Mutating an antibody Fv against a bacterial DUF4258 domain-containing protein

Target sequence: MEINEIRQAFTEKRFRYTKHSLEQRINRHISSEEIEQAILNGEIIEDYPSDKYGPSCLVYGKTKEDRSLHIQVAFFPIISIVTVYEPNADRWINNKIRR

Starting Fv: VH: QVQLVQSGAEVKKPGSSVKVSCKASGGIFSRLFISWVRQAPGQGLEYLGYIYAKSGGTNYNEKFKGRVTITADKSTSTAYMELSSLRSEDTAVYYCARQGPEYTKGPDENWVWGQGTMVTVSS VL: DVVMTQSPLSLPVTLGQPASISCRSSQSSKFDSDESLLNWFQQRPGQSPRRLIYKVSNRASGVPDRFSGSGSGTDFTLKISRVEAEDVGVYYCMQSEHPIGTFGQGTKLEIK

Co-folded model of the target and the binder:
């Protein structure tokens, strides 16, 4: 899946949150607007073609308030947000490369 | 509109392998998810696995892992399902189906099925 | 593994009468109840299956409005408000929330 296909799906509201990612969003105080902002200016930093969630990827992007987000997006059978969080410098170099 | 045409019926002996083809036309093959589903005579539908044609990424039903291999050839717009170590219980009609990402609305909301391929495993 | 259990497995119905088929999932949806990726398929005799309902209650293109789906959590229902002769066949529920989908056992609808 290319990043522009993900951006198009989000613009057209062709995606869903899992209960898990919705709970993460709430507990981590991440709004749906922030997730959309991060997707629209984001980039795919990891691919998971045979993950347990099916084919998925990790998107890195920033909100308008310069907040960095990681969003795991699964593609099949429906485009869904399966995980969302702020990357931790202990685990990530420049929010993009796993330590 | 995508159309799927499968290879013809096969008769196989136990212990052998079968490879069924599924040729896609009328769409962009690299965008397709091709699923494989079988149906034994008089019985229900059983999902085997799928392939994402763009990446070649696959997932298989654990019941068949180790015996089923799904591949795709982008140059011929054809997906393949190979089942090895055949048993009489594998006698079934094997379908390929286009299963795109589910959308709230749009032309990709419907599954498109091939015509089915009868595979008979007998001594 | 997700197991889908249908009831009944055989459903004789008088023409013009309603029909109802139940489907139960062994696992809760990973989405909100009305966003479950629960499908209903129809297989007429001698034909490939076709999708009638997706996402619990949405009719696929070309499906008559006498077909409706409902349900939440683990319990789902397909209803036919008035059975017609062309409705003869086998009906399957199918979850597609996991990358590997699973079908129910099927319900054979017959005109008695």
């Amino acid at each position: 899946m290319e990043i522009n296909e993900i951006r198009q799906a989000f613009t057209e509201k062709r995606f869903r949150y899992t209960k898990h990612s919705l709970e993460q969003r709430i507990n981590r105080h991440i709004s749906s607007e922030e997730i959309e902002q991060a997707i629209l200016n984001g980039e795919i930093i990891e691919d998971y073609p045979s993950d347990k969630y099916g084919p998925s990827c990790l998107v890195y992007g920033k909100t308008k308030e310069d907040r960095s987000l990681h969003i795991q997006v699964a593609f099949f059978p429906i485009i869904s947000i399966v995980t969302v969080y702020e990357p931790n410098a202990d685990r990530w170099i420049n929010n993009k490369i796993r330590r | 509109q995508v159309q799927l045409v499968q290879s013809g019926a096969e008769v196989k002996k136990p212990g052998s392998s079968v490879k069924v083809s599924c040729k896609a036309s009328g769409g962009i093959f690299s965008r397709l998810f091709i699923s494989w589903v079988r149906q034994a005579p008089g019985q229900g539908l059983e999902y085997l696995g799928y392939i994402y044609a763009k990446s070649g990424g696959t997932n298989y039903n654990e019941k068949f892992k180790g015996r089923v291999t799904i591949t795709a050839d982008k140059s011929t717009s054809t997906a393949y399902m190979e089942l090895s170590s055949l048993r009489s219980e594998d006698t079934a009609v094997y379908y390929c189906a286009r299963q795109g990402p589910e959308y709230t609305k749009g032309p990709d909301e419907n599954w498109v099925w091939g015509q089915g391929t009868m595979v008979t495993v007998s001594s | 593994d997700v197991v889908m259990t249908q009831s009944p497995l055989s459903l004789p119905v008088t023409l013009g009468q309603p029909a109802s088929i139940s489907c139960r999932s062994s696992q809760s949806s990973k989405f909100d109840s009305d966003e479950s990726l629960l499908n209903w398929f129809q297989q007429r005799p001698g034909q490939s299956p076709r999708r009638l309902i997706y996402k619990v209650s949405n009719r696929a293109s070309g499906v008559p409005d006498r077909f409706s789906g409902s349900g939440s959590g683990t319990d789902f229902t397909l209803k036919i408000s008035r059975v017609e002769a062309e409705d003869v066949g086998v009906y399957y529920c199918m979850q597609s929330e996991h990358p590997i989908g699973t079908f129910g056992q099927g319900t054979k609808l017959e005109i008695k």

The site on the DUF4258 protein consisted mostly of loops. In the starting model, the heavy chain (HC) covered a nonpolar patch formed by target P55, F76 and P77, and reached E2 and R14. The first CDR of the light chain (LC) ran along target R16 to K19 and met I78. Antibody residues carry HC or LC throughout, and unprefixed residues are the target's. Numbering is sequential along each chain. All structures and changes in binding came from computation, not experiment.

1. The first design combined HC S35E in CDR-H1 with HC Y50N in CDR-H2. The serine had grazed F76, and the tyrosine had rested against P55 and F76. The modelled interface deteriorated sharply, and the starting Fv remained the parent sequence. The complex could not be placed reliably, so no new contacts could be read. Losing an aromatic ring or adding a charge beside this nonpolar patch could each have been responsible.

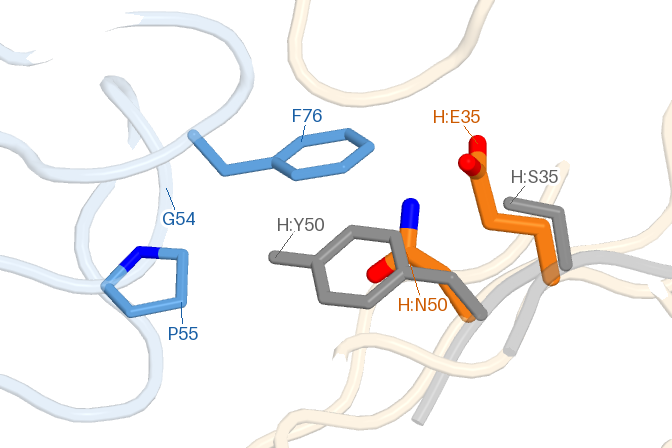
HC Y50N and HC S35E near target G54, P55 and F76, with old side chains gray, new ones orange and target residues blue. The close-ups each come from a single predicted structure, whose polar contacts are dashed; the discussion ignores those that don't recur across predictions.

2. HC T104I and HC N110L, both in CDR-H3, came with LC K30P in CDR-L1. Neither HC residue had held a steady contact, while the lysine had lain against T18 and shared a backbone hydrogen bond with K19. The set was predicted to be tolerated, without gain, and was not kept. HC I104 brushed R14, HC L110 stayed free of the target, and LC P30 lost T18 but preserved the K19 bond. That bond and a new contact between LC S33 and R16 may have limited the cost.

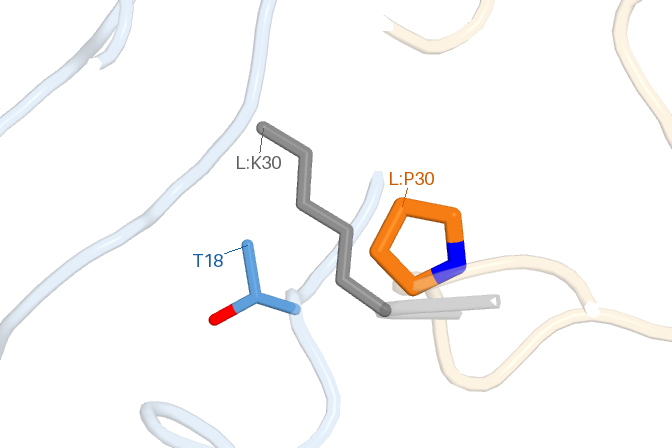
LC K30P beside target T18.

3. Next came HC K54Y in CDR-H2, HC Q99L in CDR-H3 and LC H98S in CDR-L3. The lysine had formed a salt bridge with E2, the glutamine had leaned on F76, and the histidine had no lasting partner. Predicted binding was essentially unchanged, and the parent sequence stood. HC Y54 lay against M1 and E2, HC L99 only skimmed F76, and LC S98 remained unengaged. The new packing may have roughly offset the lost salt bridge.

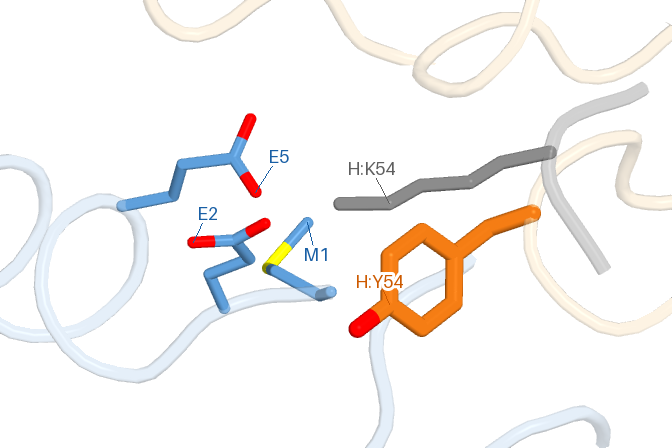
HC K54Y with target M1, E2 and E5.

4. LC L37F changed a CDR-L1 leucine that had sat against I78. The modelled interface improved, and this design became the parent sequence. The phenylalanine met the same residue, so the contacts alone did not explain the gain. Its broader, more rigid side chain may have fitted the nonpolar surface better.

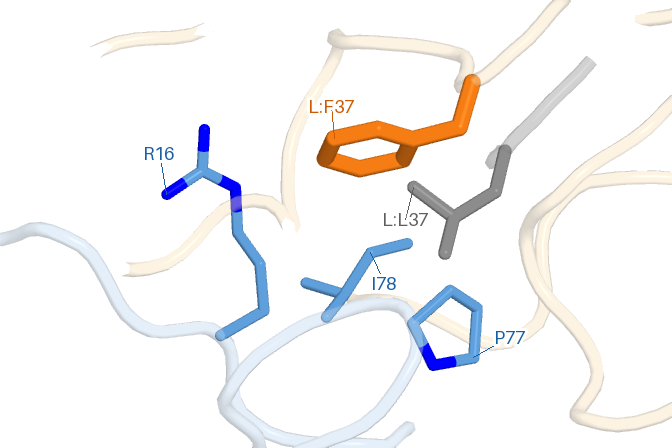
LC L37F among target R16, P77 and I78.

5. HC Y103D and HC D108G altered CDR-H3. In the parent sequence, the tyrosine had contacted I79 and hydrogen-bonded through its backbone to R14, and the aspartate had made no steady contact. The pair was predicted to be advantageous and was carried forward. HC D103 met R14 only lightly, while HC K105 now settled against it. A negative charge near the arginine or a more flexible loop might have helped, but the two mutations were not separated.

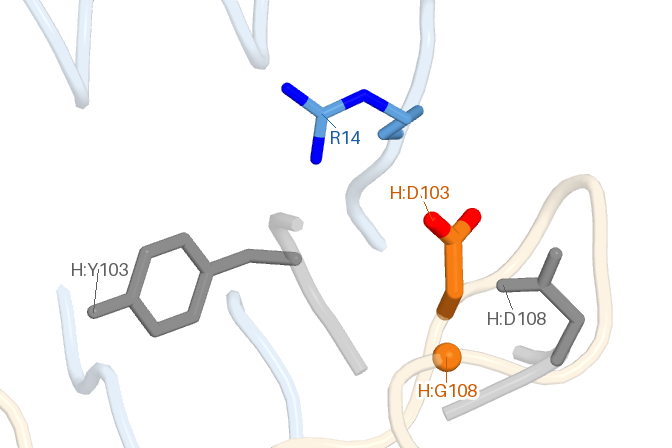
HC Y103D and HC D108G with target R14, the old binder superimposed on the new pose.

6. This design paired HC G100E in CDR-H3 with LC S33T in CDR-L1. The glycine had just reached F76, and the serine had hydrogen-bonded to R16. Together the mutations were predicted to be severely damaging, and both were dropped. HC E100 found no stable partner, and LC T33 lost the hydrogen bond. Packing also disappeared between HC E102 and P77, and between HC T104 and both F15 and R16, suggesting that added bulk or charge had displaced CDR-H3.

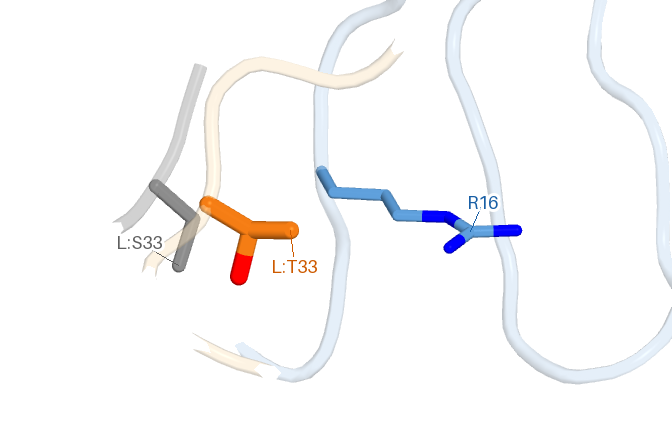
LC S33T next to target R16.

7. LC F37L restored leucine where the phenylalanine had contacted I78. The modelled interface deteriorated greatly, so LC F37 stayed. The leucine touched R16, P77 and I78, yet hydrogen bonds from HC E102 to the P77 backbone and from HC N59 to the D51 backbone were lost. LC K55 also came near the like-charged R16. The ring probably supported the arrangement of the wider interface in a way that extra local contacts could not replace.

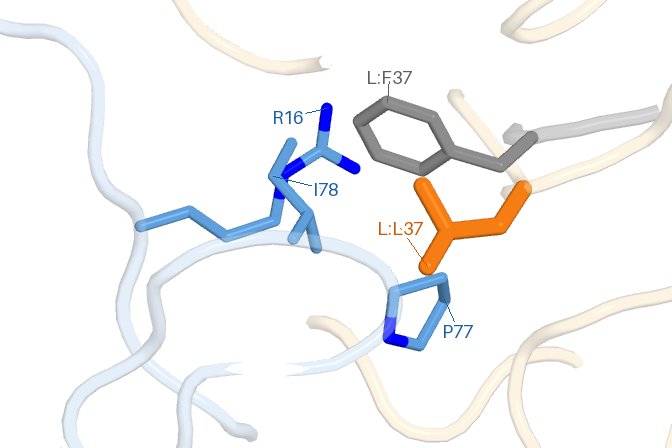
LC F37L with target R16, P77 and I78.

8. HC E102L in CDR-H3 was combined with LC F31D in CDR-L1. The glutamate had rested on P77 and shared a backbone hydrogen bond with it, and the phenylalanine had nestled among R16, T18, I78 and S80. Predicted binding fell steeply, and the design was set aside. HC L102 shifted to R14 and I79, and LC D31 formed a salt bridge with R16, while LC S29 and LC K30 lost their backbone bonds to K19. Charge pairing apparently could not make up for the lost packing and hydrogen bonds, though either mutation could have dominated.

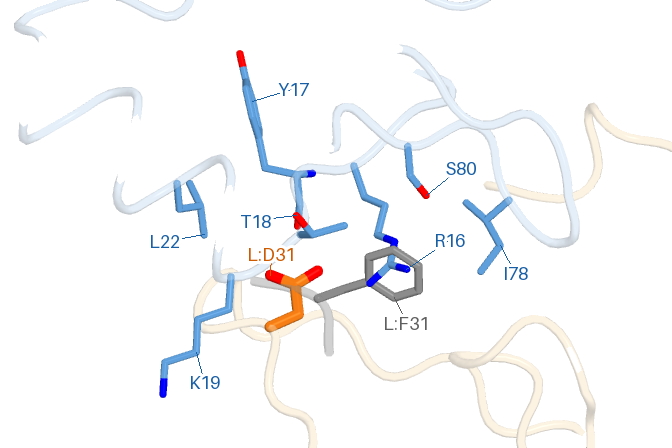
LC F31D with target R16 to K19, L22, I78 and S80.

9. LC E97R reversed the charge of a CDR-L3 residue that had lightly touched P77. It was predicted to be damaging and was not adopted. The arginine made a backbone hydrogen bond to R16, but HC F33 left P55, and HC T58 and HC N59 lost their bonds to S50 and D51. A positive charge near R16 may have shifted the Fv.

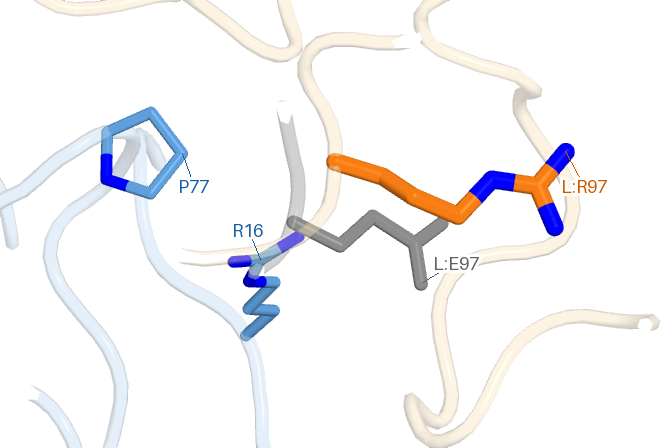
LC E97R near target R16 and P77.

10. HC I28T in CDR-H1 was tried with HC T104I and LC F37L. The isoleucine had no steady contact, and the phenylalanine had met I78. The threonine by now hydrogen-bonded to the K13 and F15 backbones and lay against R14, F15, R16 and I78. The modelled interface deteriorated markedly, leaving the parent sequence in place. HC T28 stayed unengaged, HC I104 merely grazed R14, and LC L37 met P77 and I78. Losing the threonine hydroxyl plausibly hurt, but LC F37L alone had already produced a large predicted loss.

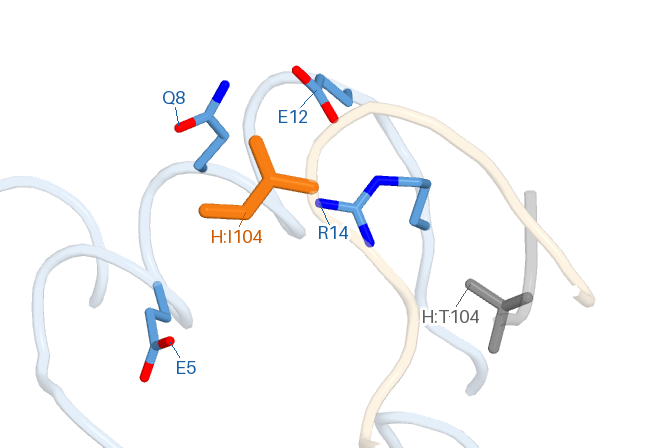
HC T104I with target E5, Q8, E12 and R14, the old binder superimposed on the new pose.

11. HC Y50D and LC H98I replaced the tyrosine covering P55 and F76 and a histidine at the edge of P77. The prediction was that they were highly damaging, and neither was kept. No dependable binding geometry emerged. As in design 1, a small polar residue had replaced HC Y50, which suggested that the patch needed the ring, although both designs carried a second mutation.

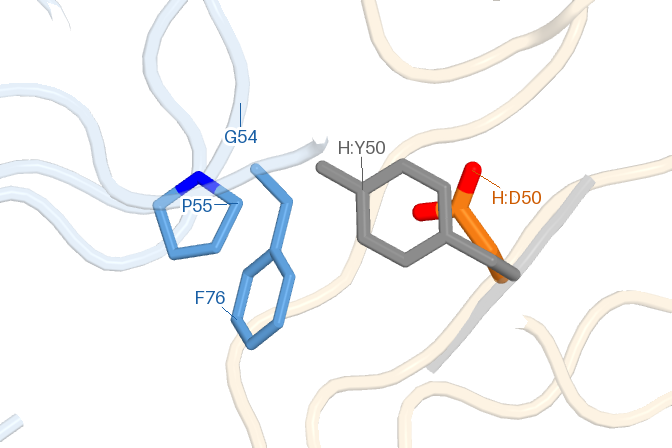
HC Y50D beside target G54, P55 and F76.

12. HC R31K in CDR-H1 accompanied LC K30I and LC F31Y. The arginine had lacked a steady partner, the lysine had shared a backbone bond with K19, and the phenylalanine had contacted R16, T18, I78 and S80. The modelled interface improved, and all three entered the parent sequence. HC K31 brushed E5, LC I30 kept the K19 bond and added packing against Y53, and LC Y31 retained the ring's partners. The nonpolar contact with Y53 may have contributed, but this design could not apportion the gain.

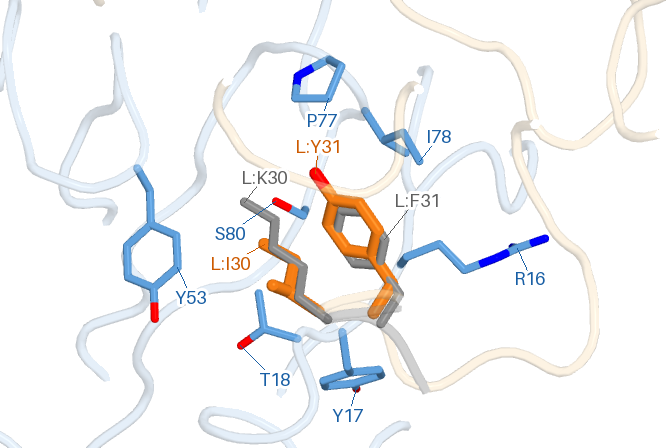
LC F31Y and LC K30I with target R16 to T18, Y53, P77, I78 and S80.

13. LC I30P replaced the isoleucine that had engaged K19 and Y53. The mutation was predicted to be damaging, so isoleucine was retained. Proline kept the backbone bond but missed Y53, and LC S28 lost its hydrogen bond to K19. Proline may have been tolerated in design 2 because the lysine it replaced had no Y53 contact to lose.

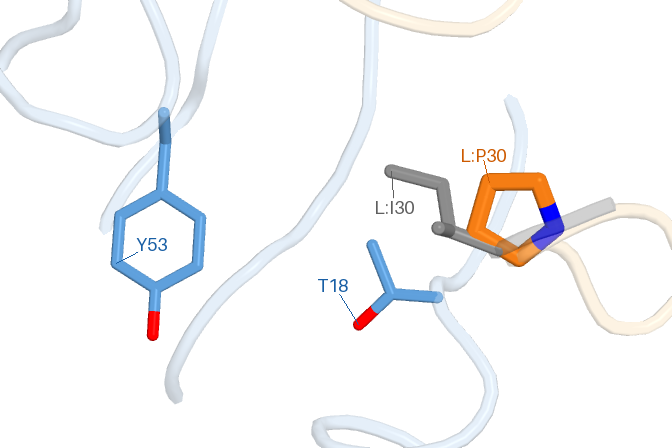
LC I30P with target T18 and Y53.

14. LC S29W enlarged a CDR-L1 serine whose backbone had hydrogen-bonded to K19. The modelled interface deteriorated, and the serine stayed. The tryptophan made no lasting contact, while LC S28 lost its K19 bond, LC I30 left Y53 and LC Y31 left I78. The bulky ring probably distorted the loop.

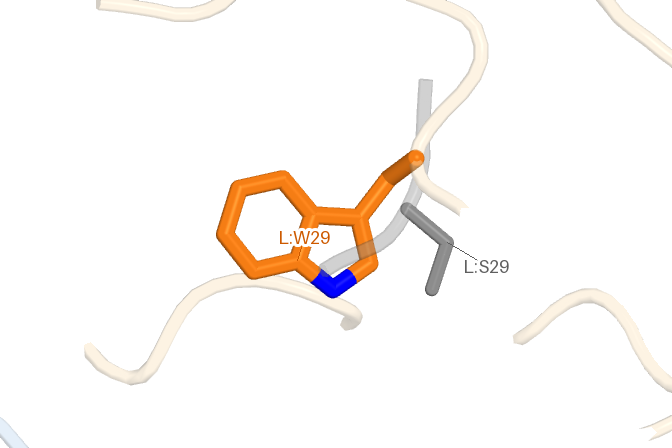
LC S29W, with no target residue near enough to be drawn.

15. LC Y31F removed the hydroxyl from the ring lying among R16, T18, I78 and S80. This was predicted to be damaging, and the tyrosine was kept. Phenylalanine had the same partners, but LC S28 lost its bond to K19 and LC I30 its contact with Y53. No hydrogen bond from the hydroxyl to the target explained the difference, so it may have helped by positioning the loop.

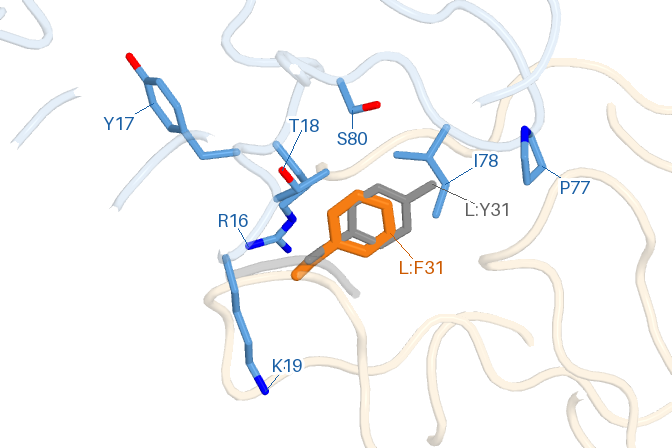
LC Y31F with target R16 to K19, P77, I78 and S80.

Design 12 was the best overall and was predicted to bind far better than the starting Fv. It carried HC R31K, HC Y103D, HC D108G, LC K30I, LC F31Y and LC L37F.

Final Fv: VH: QVQLVQSGAEVKKPGSSVKVSCKASGGIFSKLFISWVRQAPGQGLEYLGYIYAKSGGTNYNEKFKGRVTITADKSTSTAYMELSSLRSEDTAVYYCARQGPEDTKGPGENWVWGQGTMVTVSS VL: DVVMTQSPLSLPVTLGQPASISCRSSQSSIYDSDESFLNWFQQRPGQSPRRLIYKVSNRASGVPDRFSGSGSGTDFTLKISRVEAEDVGVYYCMQSEHPIGTFGQGTKLEIK

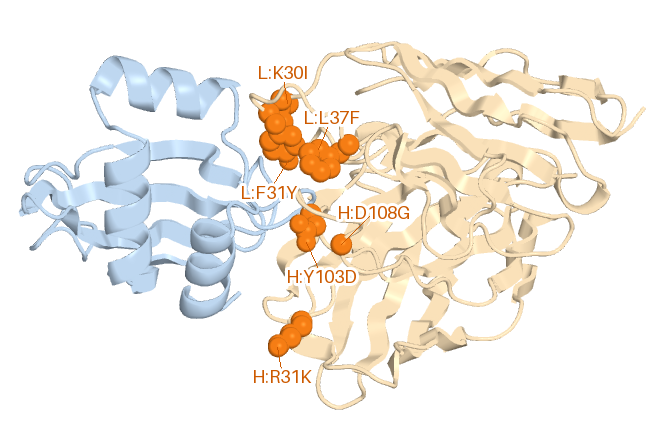
The final complex, with the target pale blue, the Fv pale orange and side chains that differ from the start as orange spheres.

The predictions favored a CDR-L1 that followed target R16 to K19 closely, with backbone hydrogen bonds to Y17 and K19. Single mutations supported a small serine at LC 29, a nonpolar isoleucine at LC 30 against Y53, tyrosine over phenylalanine at LC 31, and an aromatic ring at LC 37 against I78. In the final model, R16 also received a hydrogen bond from LC S33 and a salt bridge from LC E35.

On the HC side, where the evidence came from combined mutations, the models favored aromatic cover for P55, F75 and F76, supplied by HC Y50 together with HC F33 and HC Y52. CDR-H3 added a backbone bond from HC E102 to P77 and a hydrogen bond from HC T104 to the K13 backbone. The predictions disfavored designs that traded interface rings for small polar or charged residues, put glutamate beside F76, placed arginine at LC 97 near R16, or added bulk at LC 29.